The target is a bacterial DUF1817 domain-containing protein.

Target sequence: MNAGESVRSVDQAQALASVITLVRQRFPAAKANLKPWRDDPQTRQWSEQDSLDLSFHFPGWSPRLQCRSLLIQLRFCAESAEAQPSLLGVLMRGMTYDGERWRLATVGEWLPEGPHLPQPDQVIQLQMICRDLFELFSGSTAADEAA

Starting minibinder sequence: MPSLSELLQAAVEAFANGDIDEAFRRAAELVEEHPDDPEEAQRLLRFFRELRRFFRTGISFRFLWRRFFRRRR

Structure prediction before any mutation:
């Protein structure tokens, strides 16, 4: 689901603004797109209802990151009764006009897969974004567990 | 007449584009259109301000999040 169209509360608006900030802090030249899915067959097939989807577009092709745009899909638990749902996983895809160059999922070692991989220092940046996203959407905070 | 969702979406869109003044204007419309929760626009405005400050200080988003959005005690 397009992230920009999923906002229904102040809590959700703040969460989305935080996601944008987390990514742009590490990739400041990227422009956020809160509605990556258009009404066309290629992009529409990637839209999912249980995910929050957004993309970030670089001014040009990024050789170190191996993409022109970064598509990020945040998957949440299906239990929608809570004000802030738990983050289940993150899927990042490095995209070009010809399609996907690589993908990184928060399963196993959080390593990218594909024919053209980002440089190792960029993989670390992607992993740190994923870590921060899990912290942002933690249902059980360190304060709650300490109390 | 814009809905709460439309106002919130417009504010975040303005924030995503880097237009903080427009984000503030959109959040101010929440007070006008939804007077039952006048504090929600103030929460959003303060949060946008804190996010801008965060770029300069590196404070953990989890810490910032808990300051503004404690879901549990």
């Amino acid at each position: 689901m397009n992230a920009g169209e999923s906002v229904r509360s102040v809590d959700q608006a703040q969460a989305l603004a935080s996601v944008i900030t987390l990514v742009r802090q590490r990739f400041p030249a990227a422009k956020a797109n809160l509605k990556p899915w258009r009404d066309d067959p290629q992009t529409r097939q990637w839209s999912e209802q249980d995910s929050l989807d957004l993309s970030f577009h670089f001014p040009g092709w990024s050789p170190r990151l191996q993409c022109r745009s970064l598509l990020i899909q945040l998957r949440f638990c299906a239990e929608s009764a809570e004000a802030q749902p738990s983050l289940l996983g993150v899927l990042m895809r490095g995209m070009t006009y010809d399609g996907e160059r690589w993908r990184l999922a928060t399963v196993g070692e959080w390593l990218p897969e594909g024919p053209h991989l980002p440089q190792p220092d960029q993989v670390i940046q992607l992993q740190m974004i994923c870590r921060d996203l899990f912290e942002l959407f933690s249902g059980s905070t360190a304060a709650d567990e300490a109390a | 007449m814009p809905s709460l969702s439309e106002l919130l979406q417009a504010a975040v869109e303005a924030f995503a584009n880097g237009d903080i003044d427009e984000a503030f204007r959109r959040a101010a419309e929440l007070v006008e259109e939804h007077p039952d929760d006048p504090e929600e626009a103030q929460r959003l405005l303060r949060f946008f301000r804190e996010l801008r400050r965060f770029f300069r200080t590196g404070i953990s988003f989890r810490f910032l999040w808990r300051r503004f959005f404690r879901r549990r005690r």

Every structure and effect described here comes from a computed prediction of the interface, not from a measurement.

## Mutant 1

Q: The starting binder is our first template, the design to beat. Its A16, in helix 1, rests on target L34, R62 in helix 4 meets target E135, and loop residue R70 grazes target D144. Might a mutant with A16→V, R62→E and R70→E be expected to bind more poorly?

A: Yes, far poorer binding is expected. No reliable complex emerges, so the new contacts are unknown. Both glutamates replace positive charges near acidic target residues and may be repelled, while valine may crowd a spot that suits alanine.

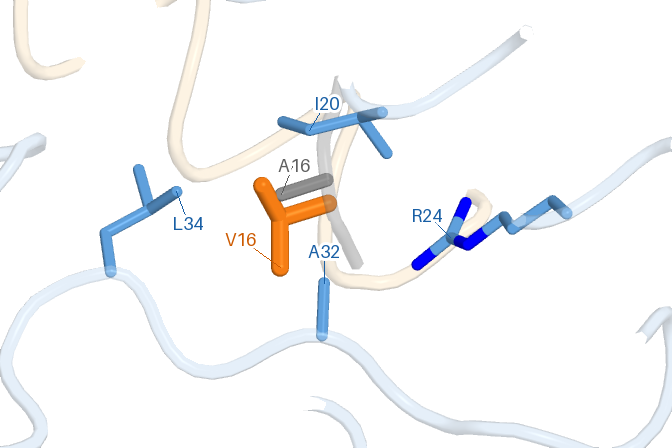
A16→V beside target I20, R24, A32 and L34, with the old side chain gray, the new one orange and target residues blue. Here and below, any dashes link polar atoms that lie close in one sampled model; some don't hold up in repeat predictions, and the text doesn't count them.

## Mutant 2

Q: Binder Q9 lies against target G4 and E5 and hydrogen-bonds to the backbone of target V7. R43, in helix 3, touches target V10 and forms a salt bridge with target D11, while loop residue R72 has no lasting contact. Any predicted binding penalty from Q9→H, R43→W and R72→L?

A: Yes, a penalty is predicted, and the binder's placement becomes uncertain. Tryptophan cannot replace the salt bridge, and histidine may not reach the target backbone as glutamine does.

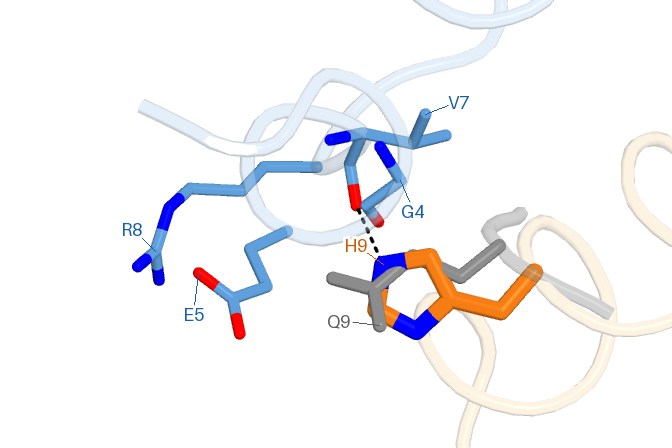
Q9→H with target G4, E5, V7 and R8.

## Mutant 3

Q: Binder E40 sits on target V10, a turn away from R43 and its salt bridge. Q9 still holds the target backbone, and R72 is free. Do Q9→Y, E40→L, R43→Y and R72→H reduce predicted affinity?

A: Yes, predicted affinity falls sharply, leaving no trustworthy structure to inspect. As in mutant 2, rings replace two flexible polar side chains, so losing their polar bonds is a plausible cause.

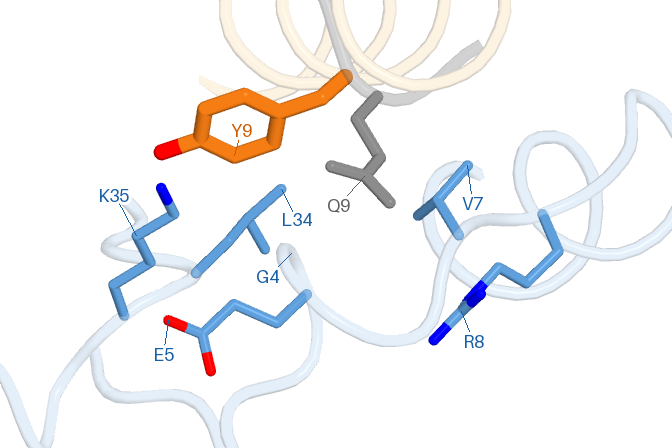
Q9→Y with target G4, E5, V7, R8, L34 and K35.

## Mutant 4

Q: Binder V12, in helix 1, nestles against target A13 and L16, and F69, in helix 4, touches target Q14. L4 and R72 have no regular partners. Do L4→F, V12→E, F69→K and R72→Q improve modelled recognition of the target?

A: No, modelled recognition is far worse, with no dependable docking. V12→E is a natural suspect, because burying a charge against nonpolar side chains is costly, but the other mutations may contribute.

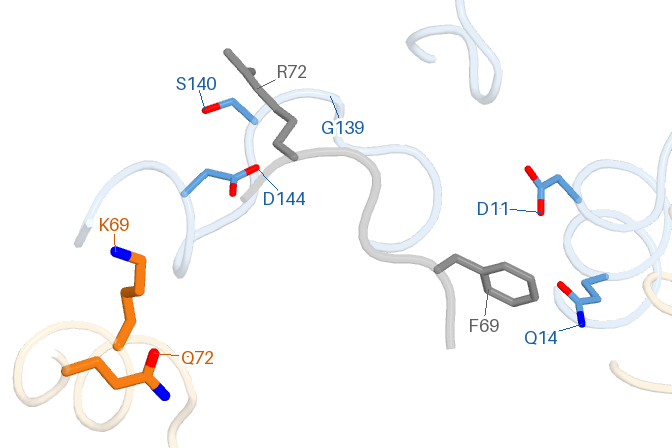
F69→K and R72→Q laid onto the template's pose, with target D11, Q14, G139, S140 and D144.

## Mutant 5

Q: In binder helix 3, P38 makes no lasting contact and F54 brushes target T21 and Q25. In helix 4, W65 spans target Q14, A15 and L136. Might P38→A, F54→L and W65→F be expected to weaken binding?

A: No, better binding is predicted, and this mutant becomes the template. F65 keeps only target L136, L54 grazes target Q25, and A38 remains free. The unchanged binder F55 now leans on target R24. Smaller side chains may let the helices settle more comfortably, though no single mutation can be credited.

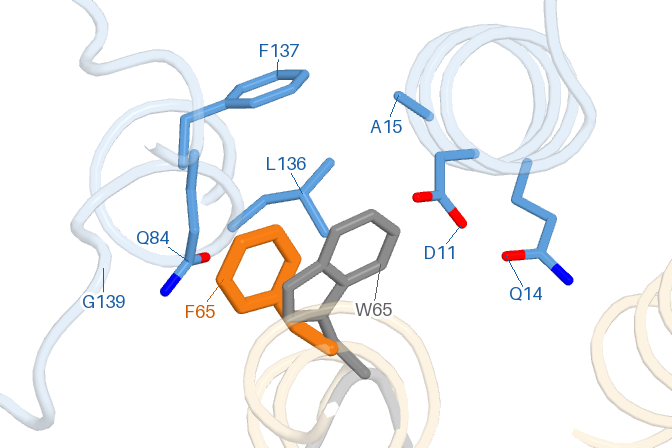
W65→F with target Q14, A15, Q84 and L136.

## Mutant 6

Q: In helix 1, binder F15 covers target A17 and I20, and A16 meets target L34. R66, in helix 4, now has no stable partner. Any predicted binding penalty from F15→L, A16→R and R66→K?

A: Yes, the predicted penalty is large, and the complex cannot be placed reliably. Leucine may cover the target helix less well than a ring, and arginine may be too big for alanine's place.

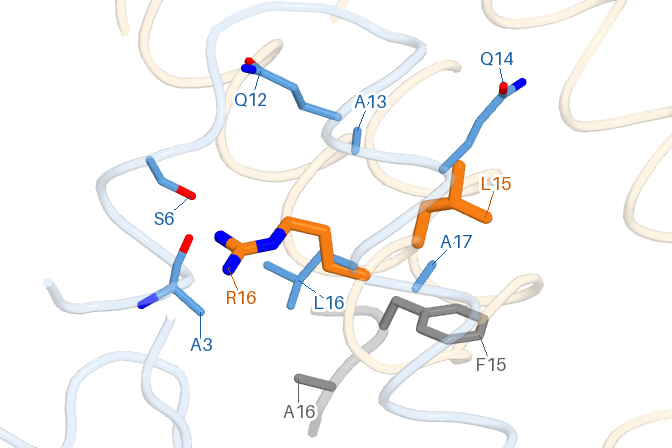
A16→R and F15→L laid onto the template's pose, with target A13, Q14, L16 and A17.

## Mutant 7

Q: Binder A16 touches target L34, E40 touches target V10, and F69 skims target Q14, S18 and L136. Do A16→T, E40→R and F69→R reduce computed affinity?

A: Yes, computed affinity decreases. T16 reaches target I20 and A32 as well as L34, R40 stays on target V10, and R69 only brushes target S138 and G139. Meanwhile, binder F15 loses target I20. Threonine may gain its contacts at its neighbor's expense, so touching more residues need not mean fitting better.

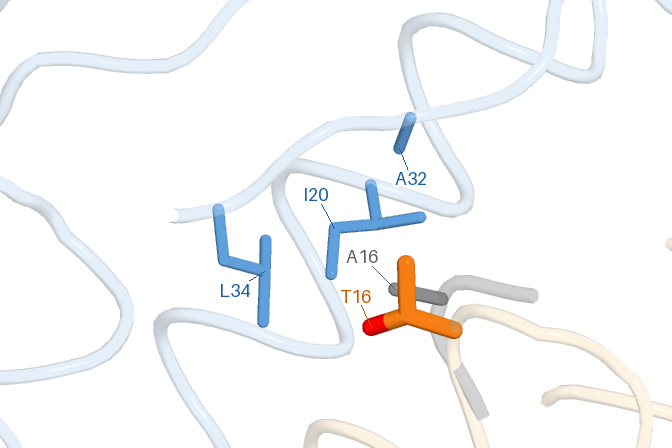
A16→T with target I20, A32 and L34.

## Mutant 8

Q: Along binder helix 1, S5 grazes target V7 and R8, L8 rests on target S9 and V10, and E13 forms a salt bridge with target K35. L64, in helix 4, has no regular contact. Do S5→Q, L8→I, E13→H and L64→F improve predicted recognition?

A: No, predicted recognition worsens. Q5 meets target R8, H13 meets target L34, and F64 stays free. However, the salt bridge is gone, I8 lacks the contact with target V10, and Q9 slips off target E5. These losses along helix 1 probably outweigh the gains.

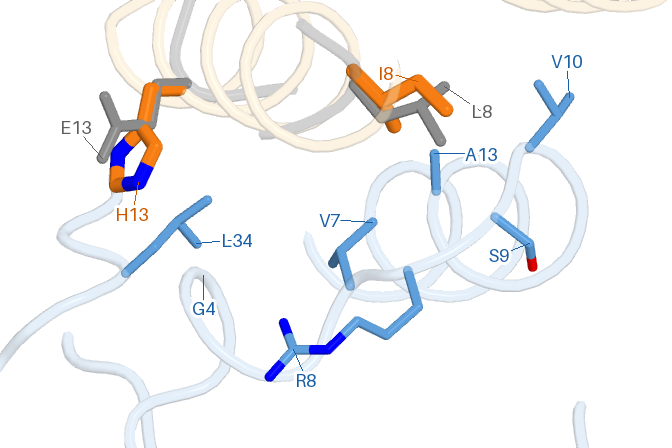
L8→I and E13→H with target R8, S9, V10 and L34.

## Mutant 9

Q: Binder L8 lies on target S9 and V10, F48 in helix 3 on target A17, and F65 on target L136. Might a mutant with L8→Y, F48→H and F65→L be expected to bind more poorly?

A: Yes, much poorer binding is expected, and no clear arrangement emerges. Tyrosine may be too bulky at position 8, and histidine makes a nonpolar contact more polar. The result cannot tell us what each mutation does alone.

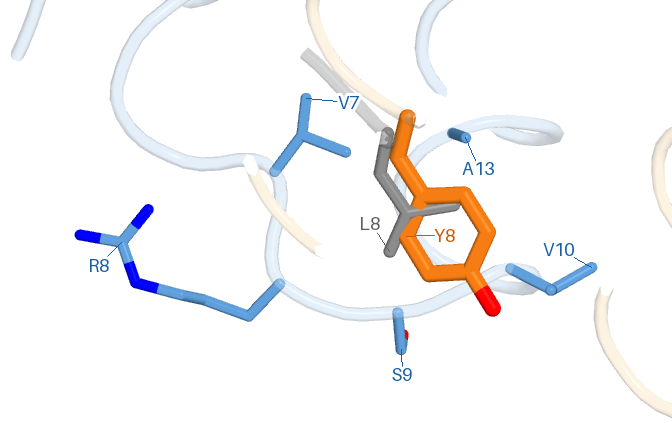
L8→Y with target V7, R8, S9, V10 and A13.

## Mutant 10

Q: Binder F15 covers target A17 and I20, and E40 meets target V10. In helix 4, F61 sits on target T21 and L22, and F65 on target L136. Any predicted binding penalty from F15→S, E40→A, F61→L and F65→N?

A: Yes, a penalty is predicted. A40 keeps target V10, L61 touches target S18, T21, L22 and Q25, and N65 hydrogen-bonds to the backbone of target E135 and S138. But S15 loses contact, and although helix 1 gains contacts elsewhere, Q9 gives up target E5 and its bond to target V7. The new interactions apparently fail to make up for the missing rings and that bond.

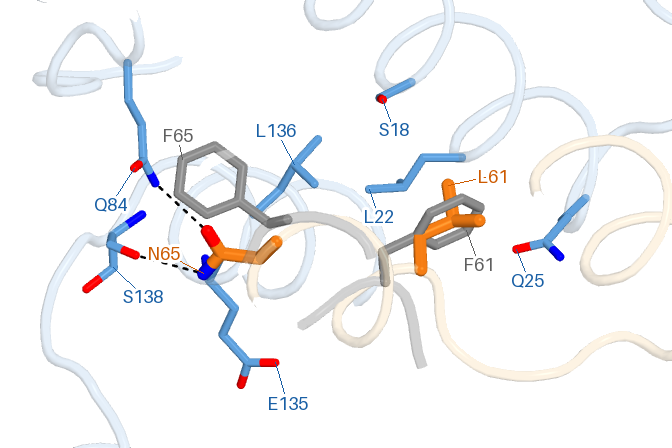
F61→L and F65→N with target S18, L22, Q25, E135, L136 and S138.

## Mutant 11

Q: Binder F15 lies across target A17 and I20, while M1 at the chain's start and L45 in helix 3 make no lasting contact. Do M1→G, F15→Y and L45→R reduce predicted affinity?

A: No, predicted affinity increases, and this mutant becomes the template. Y15 keeps both contacts and adds a hydrogen bond to target T21. Backbone hydrogen bonds also link Y15 and A16 with target R24, and R43 with target Q14. In helix 3, F47 gains target A17 as L51 loses it, and F55 leaves target R24 and Q25. G1 and R45 stay free, so tyrosine's hydroxyl is an attractive explanation, although it is not tested alone.

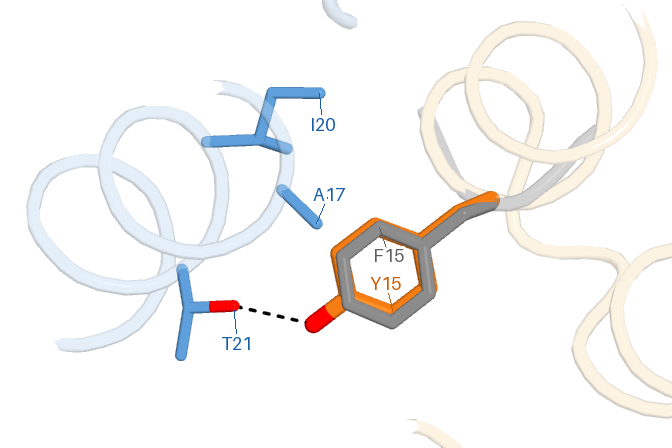
F15→Y with target A17, I20 and T21.

## Mutant 12

Q: Binder A16 now touches target L34 and bonds through its backbone to target R24. In the binder's loops, R70 skims target A142 and E145, while I59 and R72 are unengaged. Do A16→F, I59→Y, R70→L and R72→L improve modelled recognition?

A: No, modelled recognition worsens greatly, with no convincing complex. A ring at position 16 could push helix 1 away, which would fit the setbacks in the mutants carrying valine, arginine or threonine there.

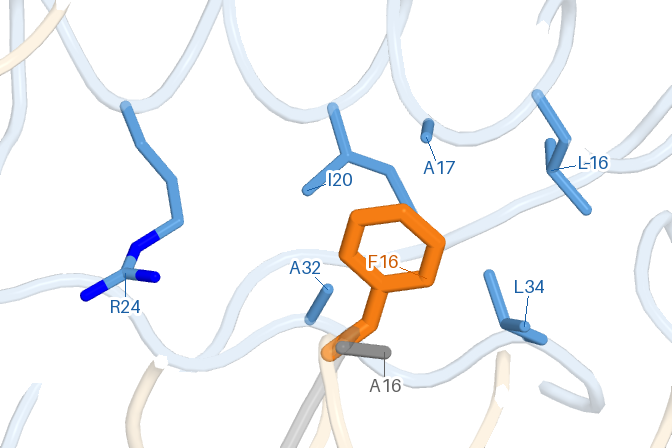
A16→F with target I20, R24, A32 and L34.

## Mutant 13

Q: Binder L4 grazes target R8, and S5 grazes target V7 and R8. Q9 touches target V7 and bonds to its backbone, while F65 rests on target L136. Might L4→K, S5→A, Q9→R and F65→L be expected to weaken binding?

A: No, stronger binding is expected, and all four mutations enter the template. R9 bonds to the backbones of both target E5 and V7, despite the nearby positive charge of target R8. K4 and A5 make only glancing contacts, and L65 keeps target L136. Elsewhere, F61 gains target Q25 and A16 loses its bond to target R24. The extra backbone bond may help, but the gain belongs to the set. F65→L also appears in mutant 9, so that setback more likely reflects its companions.

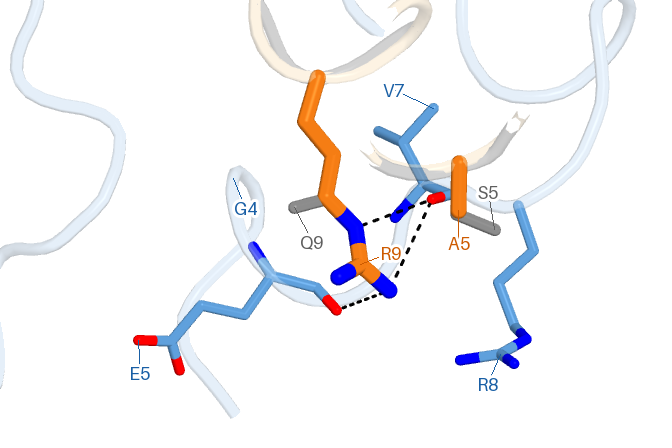
Q9→R and S5→A with target G4, E5, V7 and R8.

## Mutant 14

Q: Binder N17, in helix 1, brushes target K31. F61 spreads over target S18, T21, L22 and Q25, and F69 meets target L136. Any predicted binding penalty from N17→Q, F61→Y and F69→T?

A: None is predicted, and no bonus either, so the template stays. Q17 grazes target K31 and A32, Y61 keeps target T21 and Q25, and T69 skims target E135 and G139. Binder F48 gains target A17, perhaps offsetting the thinner packing of helix 4.

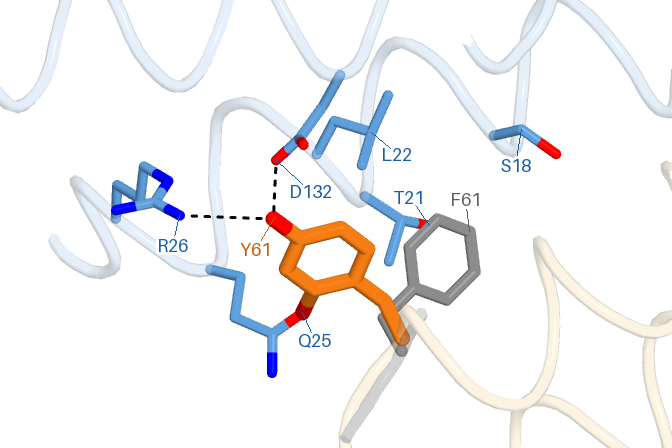
F61→Y with target S18, T21, L22 and Q25.

## Mutant 15

Q: Binder L8 fits against target R8, S9 and V10, A16 against target L34, and F47 against target Q14 and A17. R70 is free. Do L8→Y, A16→Q, F47→M and R70→Y reduce computed affinity?

A: Yes, computed affinity drops steeply, and the new contacts cannot be read reliably. Positions 8 and 16 both grow again, suggesting crowding, and the loss of the F47 ring may add to the cost.

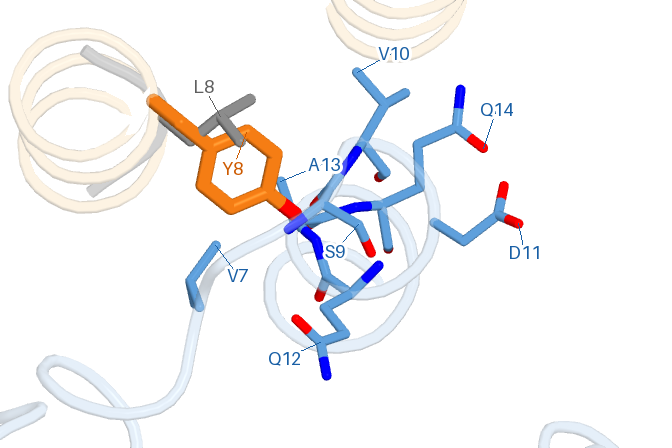
L8→Y laid onto the template's pose, with target V7, S9, V10 and A13.

## Mutant 16

Q: Binder Y15 covers target A17 and I20 and bonds to target T21. F48 lightly touches target A17, and F69 rests on target L136. Do Y15→L, F48→D and F69→L improve predicted recognition?

A: No, predicted recognition is far worse, without a dependable binding mode. Leucine offers neither tyrosine's ring nor its hydroxyl, and aspartate brings a charge to a probably nonpolar spot. Position 69 seems less likely to be responsible, since mutant 14 tolerates threonine there.

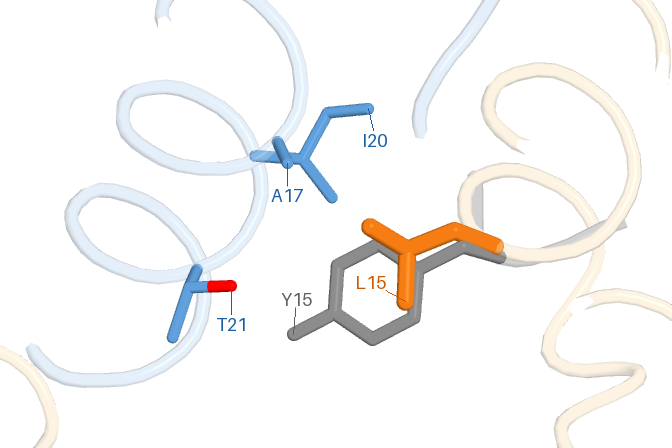
Y15→L with target A17, I20 and T21.

## Mutant 17

Q: Binder R9 bonds to the backbone of target E5 and V7, E13 grazes target L34, and L65 meets target L136. The terminal R73 brushes target G139 and S140. Might R9→Q, E13→K, L65→F and R73→H be expected to weaken binding?

A: No, similar binding is expected, and the template is kept. Q9 makes both backbone bonds, K13 still grazes target L34, F65 touches target E135 and L136, and H73 is free. Two of mutant 13's mutations are reversed here without evident cost, so neither R9 nor L65 appears essential.

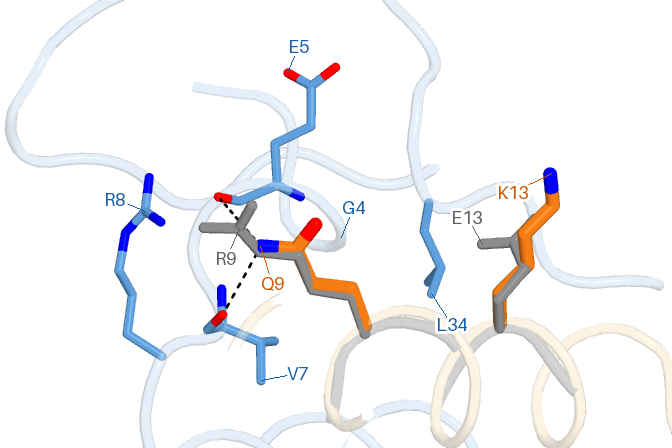
R9→Q and E13→K with target E5, V7, R8 and L34.

## Mutant 18

Q: Binder L8 lies along target R8, S9 and V10, and N17 skims target K31. F61 covers target S18, T21, L22 and Q25, while R70 has no partner. Any predicted binding penalty from L8→E, N17→D, F61→M and R70→A?

A: Yes, a heavy penalty is predicted, and the binder's position is unresolved. Glutamate probably suits target V10 poorly, and methionine may cover the target helix less effectively than a ring.

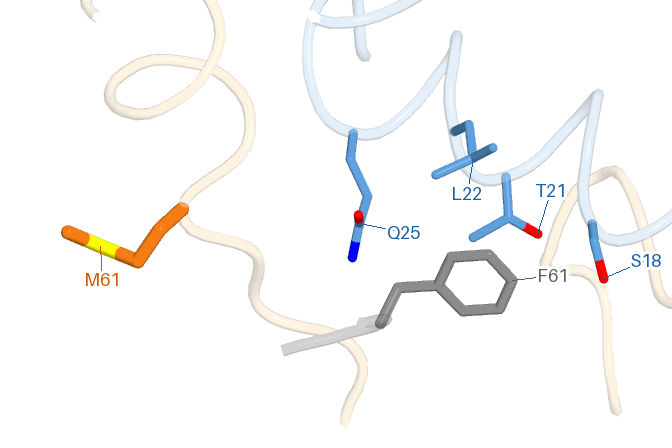
F61→M laid onto the template's pose, with target S18, T21, L22 and Q25.

## What the target wants

The best design is mutant 13, which builds on mutants 5 and 11. It has a confidently modelled interface and is predicted to bind far better than the starting binder.

Final sequence: GPSKAELLRAAVEAYANGDIDEAFRRAAELVEEHPDDAEEAQRLRRFFRELRRLFRTGISFRFLLRRFFRRRR

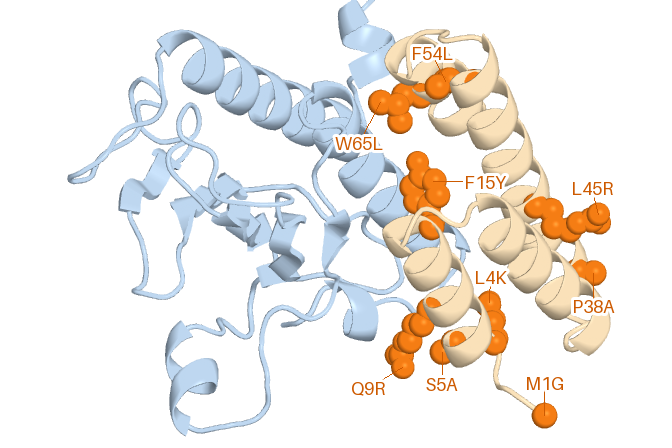
The final complex, with the target pale blue, the binder pale orange and side chains that differ from the start as orange spheres.

Because mutations always come in groups, preferences at single positions are inferences. In binder helix 1, the predictions favor leucine at 8 against target R8 to V10, and glutamine or arginine at 9 to bond with the backbone of target E5 and V7. They also favor nonpolar valine at 12, tyrosine at 15 to cover target A17 and I20 while bonding to T21, and a small alanine at 16 beside target L34.

In helix 3, they favor keeping E40 and L44 on target V10, R43 paired with target D11, F47 on target Q14 and A17, and F55 on target T21. In helix 4, they favor an aromatic ring at 61 over target T21 and Q25, a positive R62 near target D132 and E135, and leucine or phenylalanine at 65 against target L136. Position 69 appears more forgiving.

The predictions disfavor designs that enlarge binder position 16, replace leucine at 8, remove the ring at 15, put rings at 9 and 43, or introduce acidic side chains at 12, 48 or 62.